Interviewer: What is the target?

Designer: A DUF5655 domain-containing protein from Cyanobacteriota, possibly just one domain of it.

Interviewer: The target reads: MSRDILKNYLDAVEQSLLTLPNTDVEQFTATILTSERANLKLRIRFHGQYLLAISEALLIVNGQVSYLDYRYHCQNEKNELIFRYDNTPHFPELPSFPHHKHLGDTVIAADKPDITHVLQEAIELVNRDN

The starting design, a 64-residue minibinder, reads: MAERYLGVPLEEARPLSRDEARRVRARLRAAGVEQRKFLRRGDEAYYFFIRPDGTVLAAFRVRL

Where does it sit?

Designer: Against a target helix that includes Lys7, Asp11, Glu14, Leu17 and Leu18, and along the neighboring strand, Thr23 to Ile32. Every structure and binding verdict here comes from computation, not experiment. Each variant puts swaps into the parent, the best binder so far.

Interviewer: Is the variant with Glu34→Asn and Arg36→Tyr predicted to outperform the starting design?

Designer: No, it underperforms. Asn34 gives up a salt bridge to the target's Arg3. Tyr36 trades salt bridges with the target's Asp11 and Glu14 for a hydrogen bond to Glu14 and packing against Phe28 and Ala30. That trade may not pay in this setting, but neither swap is isolated.

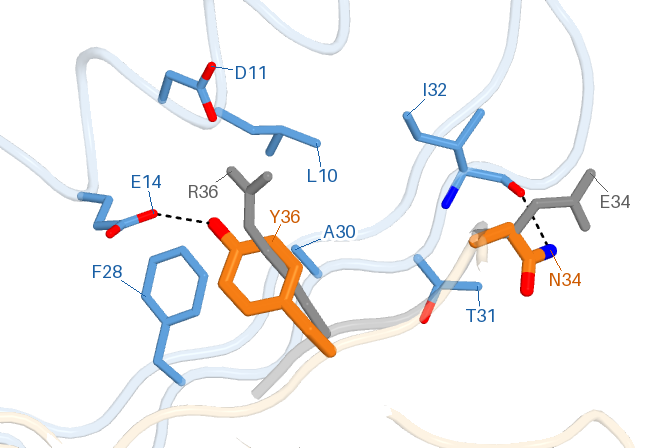
Arg36→Tyr and Glu34→Asn near the target's Asp11, Glu14, Phe28 and Ile32, with old side chains gray, new ones orange and target residues blue. The close-ups each come from a single predicted structure, whose polar contacts are dashed; a bond that most other predictions lack is treated as absent in the text.

Interviewer: Is binding predicted to be better with Lys37→Leu and Arg41→Met?

Designer: No, far worse. Leu37 still rests on the target's Thr29 but cannot hydrogen-bond to it. Met41, in the same binder strand, loses arginine's hydrogen bond to the backbone of the target's Val25 and only grazes Asp24. Losing polar links along this strand plausibly hurts.

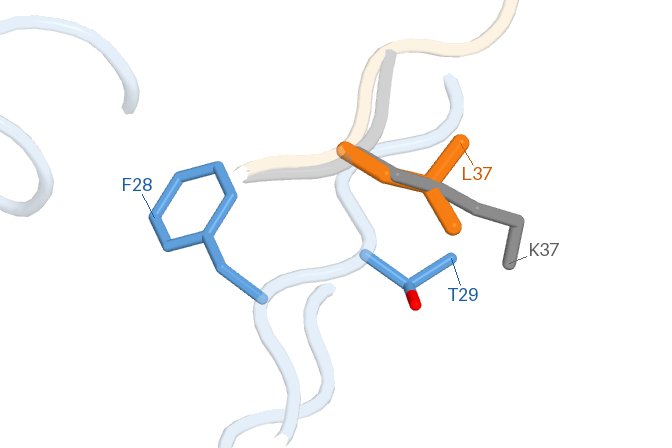
Lys37→Leu beside the target's Phe28 and Thr29.

Interviewer: Does the modelled variant with Glu34→Asn and Phe38→Met hold the target more tightly?

Designer: Seemingly yes. Asn34, in a loop, again loses the salt bridge but keeps its backbone pairing with the target's Ile32. Met38 covers the target's Leu17, Leu18, Val25 and Phe28, as phenylalanine does, without pressing on Glu14. A flexible chain may fit that greasy patch better, though the credit is shared. This becomes the parent.

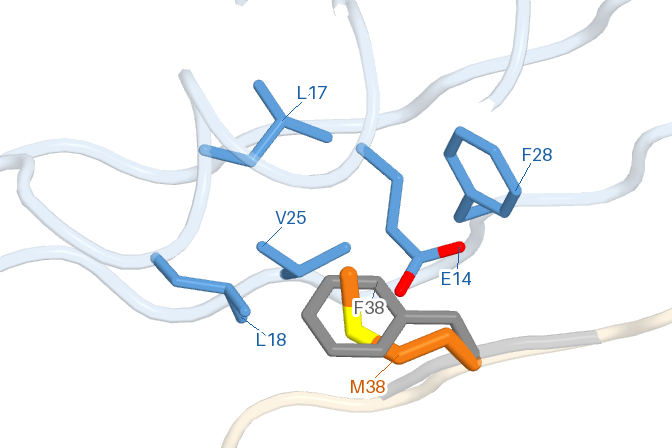
Phe38→Met among the target's Glu14, Leu17, Leu18, Val25 and Phe28.

Interviewer: What is the expected affinity change with Tyr47→Glu and Leu64→Met?

Designer: A large decrease, and the model cannot place the binder reliably. In the parent, Tyr47 on the second strand lies against the target's Glu14 and hydrogen-bonds to it, while the terminal Leu64 touches Leu18. An acid facing an acid is a likely problem, but there are no trustworthy new contacts to check.

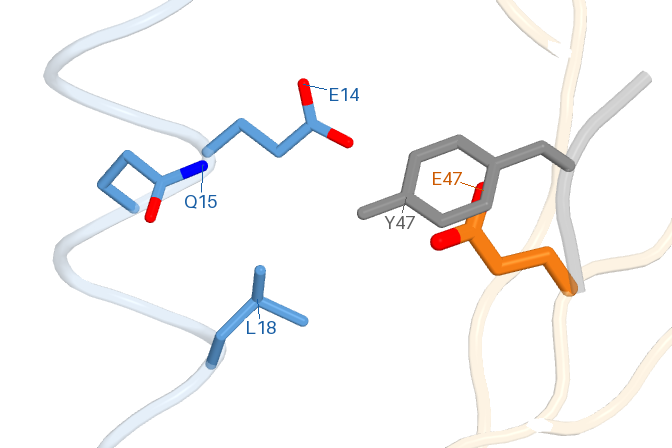
Tyr47→Glu near the target's Glu14, Gln15 and Leu18.

Interviewer: Weaker or stronger in the prediction: the binder with Tyr47→Asp and Leu64→Ile?

Designer: Much weaker. Ile64 still meets the target's Leu18, but Asp47 replaces tyrosine's contacts with a negative charge close to Glu14. The binder's Arg25 also loses its salt bridge to that glutamate. Repulsion would fit both acidic swaps at position 47.

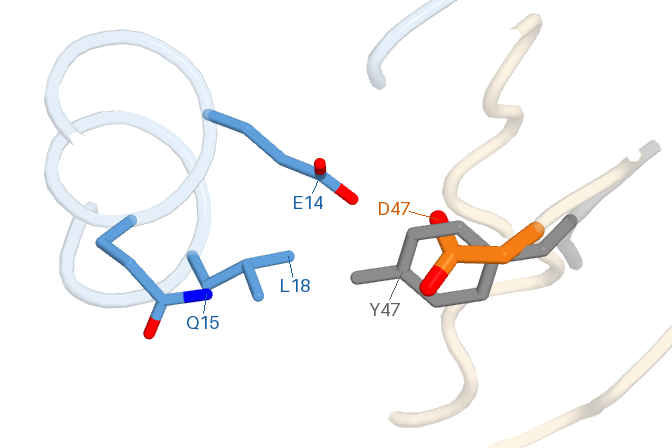
Tyr47→Asp near the target's Glu14, Gln15 and Leu18.

Interviewer: Should Met38→Leu with Ala45→Ser be considered a predicted downgrade?

Designer: Yes, a downgrade. Leu38 retains the target's Phe28 but no longer packs against Leu17, Leu18 or Val25. Ser45, like alanine, just brushes Leu18. The shorter, branched leucine probably fails to span the patch.

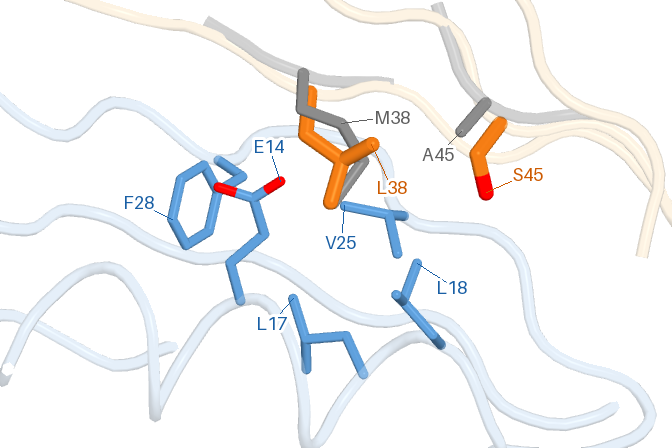
Met38→Leu and Ala45→Ser near the target's Leu17, Leu18, Val25 and Phe28.

Interviewer: Is the variant with Arg36→Tyr and Lys37→Glu predicted to outperform the parent?

Designer: Yes, it outperforms, and both swaps carry forward. Tyr36 again sheds arginine's salt bridges, hydrogen-bonds to the target's Glu14 and lies against Phe28 and Ala30, now also packing on Glu14. Glu37 preserves lysine's contacts with the target's Thr29 despite the reversed charge. Tyr36 also appears in the earlier variant that loses, so its value may depend on its neighbors, here Glu37 and Met38.

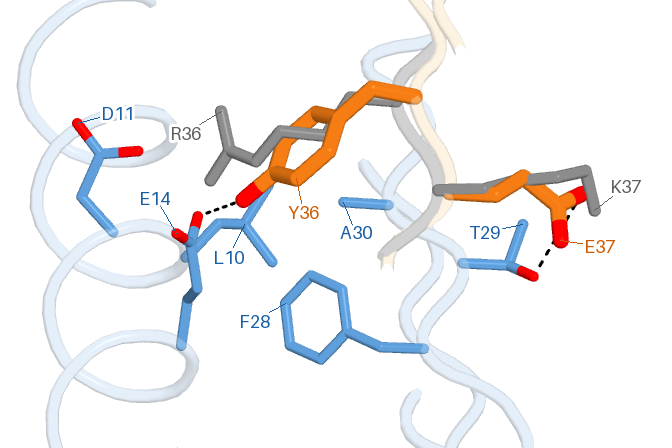
Arg36→Tyr and Lys37→Glu near the target's Asp11, Glu14, Phe28, Thr29 and Ala30.

Interviewer: Does the model have it binding better with Leu64→Tyr?

Designer: No, about the same. Either side chain leans on the target's Leu18, so the larger ring apparently adds little at the chain's end. Leu64 stays.

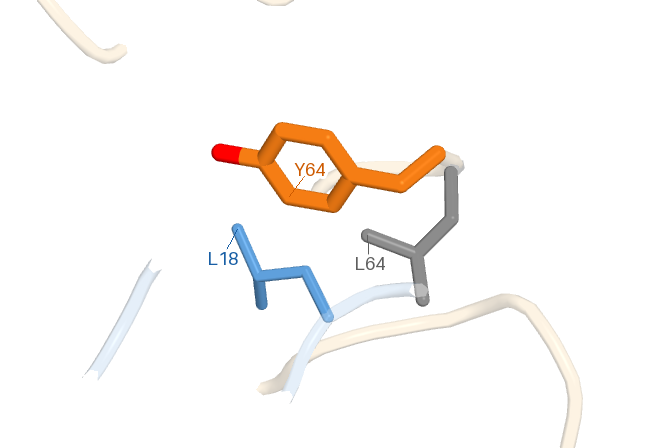
Leu64→Tyr beside the target's Leu18.

Interviewer: Is a tighter hold predicted with Arg25→Gly and Glu37→Gln?

Designer: Seemingly not; its grip loosens. Gly25 forfeits the salt bridges from the binder's helix to the target's Asp11 and Glu14, and glycine also tends to destabilize helices. Gln37 stays against the target's Thr29 without the hydrogen bond. Either swap could contribute.

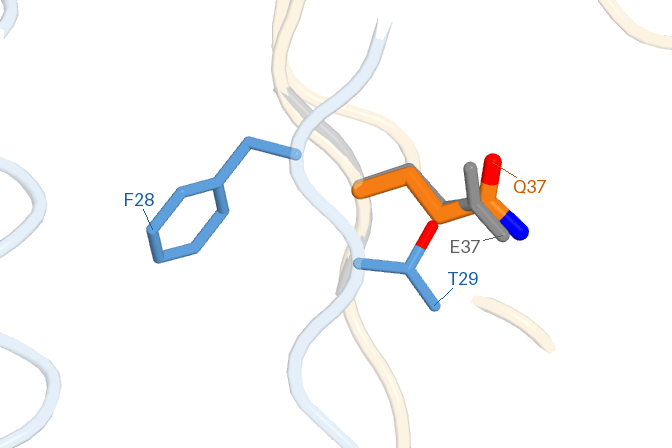
Glu37→Gln beside the target's Phe28 and Thr29.

Interviewer: What affinity change is expected from Ile50→Pro?

Designer: An increase, making this the parent. Neither residue, in the binder's second strand, has a lasting contact with the target, and the binder's Arg25 even loses its salt bridge to Asp11. The contacts don't explain the gain; proline may act through the binder's own shape.

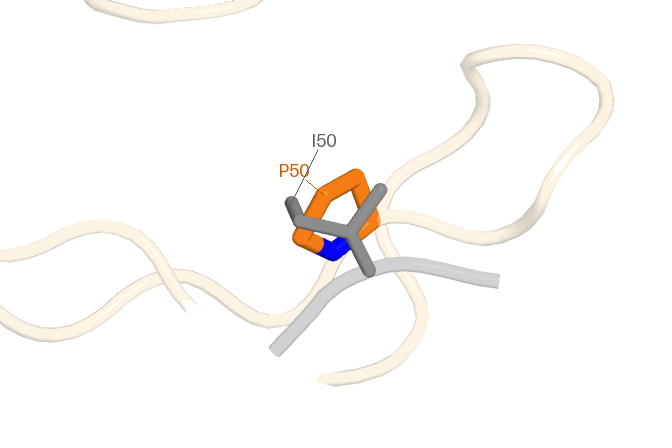
Ile50→Pro, with no target residue close enough to be drawn.

Interviewer: Weaker or stronger, as modelled, with Arg40→Trp and Leu64→Val?

Designer: Far weaker. Arg40 hydrogen-bonds to the target's Thr23 and to the backbone of Leu17, Leu18 and Leu20, where the helix ends, and pairs backbones with Val25. Trp40 offers only hydrophobic packing, while Val64 keeps touching the target's Leu18. Exposed carbonyls at a helix end suit arginine, so its loss is the likelier cause.

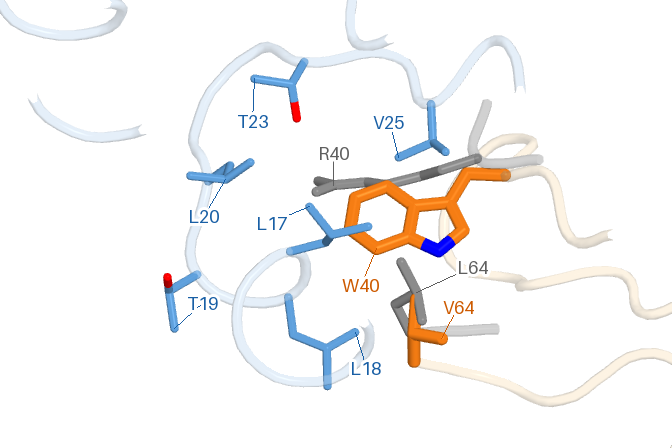
Arg40→Trp and Leu64→Val near the target's Leu17, Leu18, Leu20, Thr23 and Val25.

Interviewer: Would Glu37→Lys with Arg41→Tyr count as a predicted downgrade?

Designer: Yes, a large one. The binder shifts: Lys37 hydrogen-bonds to the backbone of the target's Glu26, away from Thr29, and the binder's Asn34 pairs with Ala30 instead of Ile32. Tyr41 loses arginine's bond to the target's Val25 and finds no stable partner. Lysine reaches Thr29 in earlier parents, so I suspect Arg41 helps keep the strands aligned.

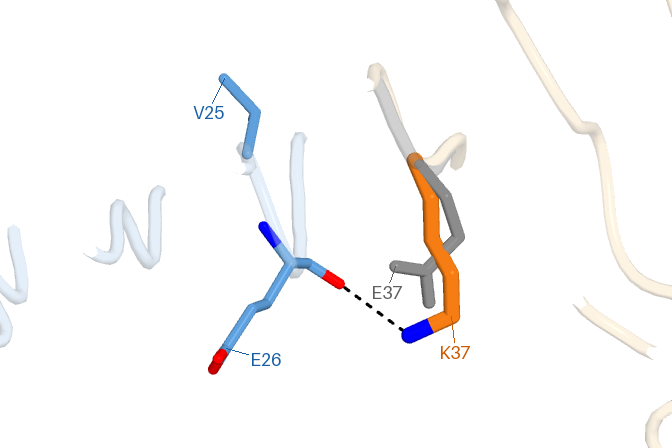
Glu37→Lys near the target's Val25 and Glu26, with the old binder laid onto the new pose.

Interviewer: Should the variant with Arg25→Ala and Ala45→Ser outperform the parent in the model?

Designer: No, it underperforms badly. Ala25 loses the salt bridge to the target's Glu14, and Ser45 loses alanine's faint touch on Leu18. The binder's Arg29 also lets go of Asp11. Alanine suits helices, so the missing charge is a plausible cause, though Ser45 appears in another losing variant too.

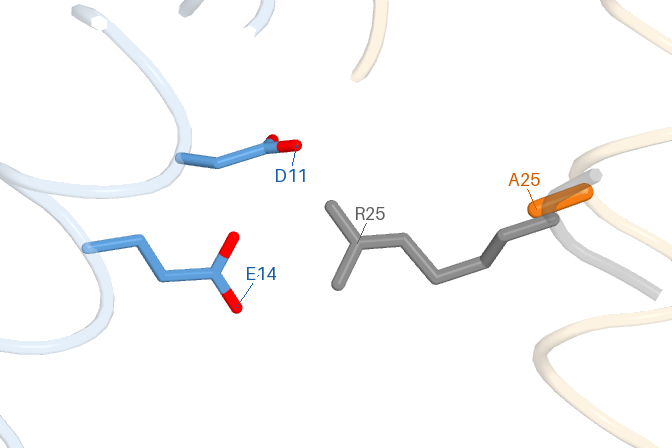
Arg25→Ala near the target's Asp11 and Glu14.

Interviewer: Is the target predicted to be bound better with Glu37→Pro and Met38→Asn?

Designer: No, far worse, with no dependable placement of the binder. The parent's Glu37 meets the target's Thr29, and its Met38 covers Leu18, Val25 and Phe28. Proline could distort the pairing strand, and asparagine is polar for that patch, but both explanations are inferences.

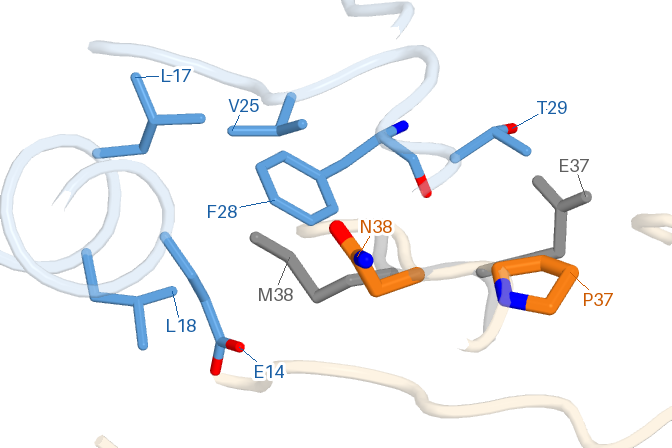
Met38→Asn and Glu37→Pro near the target's Leu18, Val25, Phe28 and Thr29, with the variant laid onto the parent's pose.

Interviewer: Does the computed grip tighten with Met38→Trp and Tyr47→His?

Designer: Seemingly not; it loosens greatly. Trp38 keeps methionine's contacts and adds the target's Leu17 and Glu14, even hydrogen-bonding to the latter. His47 hardly reaches Glu14, which tyrosine holds. Tryptophan may crowd the site, or Tyr47 may be missed; extra contacts do not guarantee a better prediction.

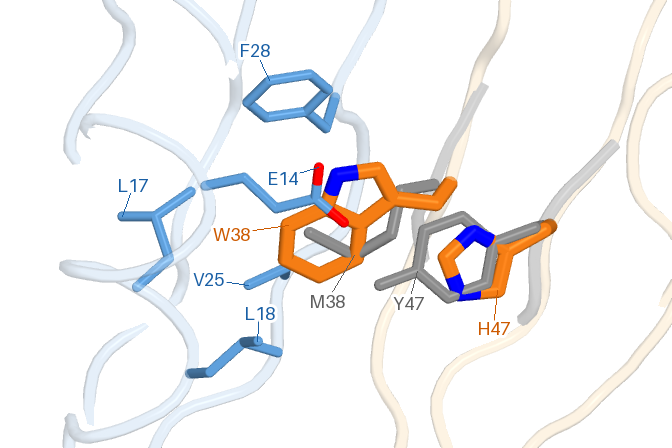
Met38→Trp and Tyr47→His near the target's Glu14, Leu17, Leu18, Val25 and Phe28.

Interviewer: What is the expected affinity change with Arg29→Gln and Glu37→Ala?

Designer: None to speak of, so the parent stays. Gln29, in the helix, still lies against the target's Lys7, dropping both a salt bridge to Asp11 and a like-charge encounter with Lys7, which may cancel. Ala37 only skims the target's Phe28 and Thr29, suggesting that glutamate's hydrogen bond is dispensable here.

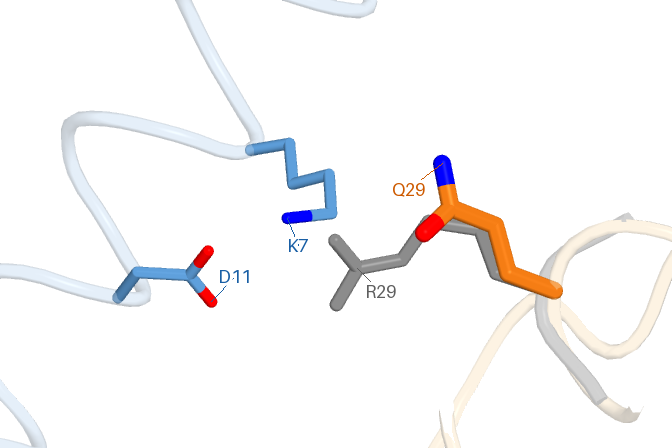
Arg29→Gln near the target's Lys7 and Asp11.

Interviewer: Which design comes out best overall?

Designer: The one carrying Glu34→Asn, Arg36→Tyr, Lys37→Glu, Phe38→Met and Ile50→Pro. It is predicted to bind far better than the start, with a confidently modelled interface.

Its sequence is: MAERYLGVPLEEARPLSRDEARRVRARLRAAGVNQYEMLRRGDEAYYFFPRPDGTVLAAFRVRL

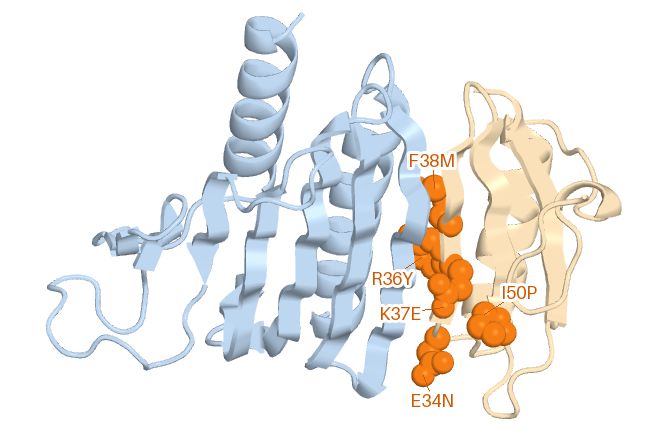
The whole final complex, target pale blue and binder pale orange, with side chains that differ from the start as orange spheres.

Interviewer: So what does this target want from a binder?

Designer: The predictions favor a binder whose residues 34 to 40 pair backbones with the target's strand between Val25 and Ile32. Position 38 does best with a flexible hydrophobic chain, methionine, over the target's Leu18, Val25 and Phe28. Arginines are favored at 40, for the end of the target's helix, and at 41, for the backbone of Val25. The target's Glu14 is best surrounded by the binder's Arg25, Tyr47 and, with suitable neighbors, Tyr36. Proline helps at 50 for unclear reasons, while 29, 37 and 64 allow some variation.

Most swaps come in pairs, so individual blame is tentative. Still, the predictions argue against acids at 47, leucine, asparagine or tryptophan at 38, proline at 37, and giving up the arginines at 25, 40 or 41.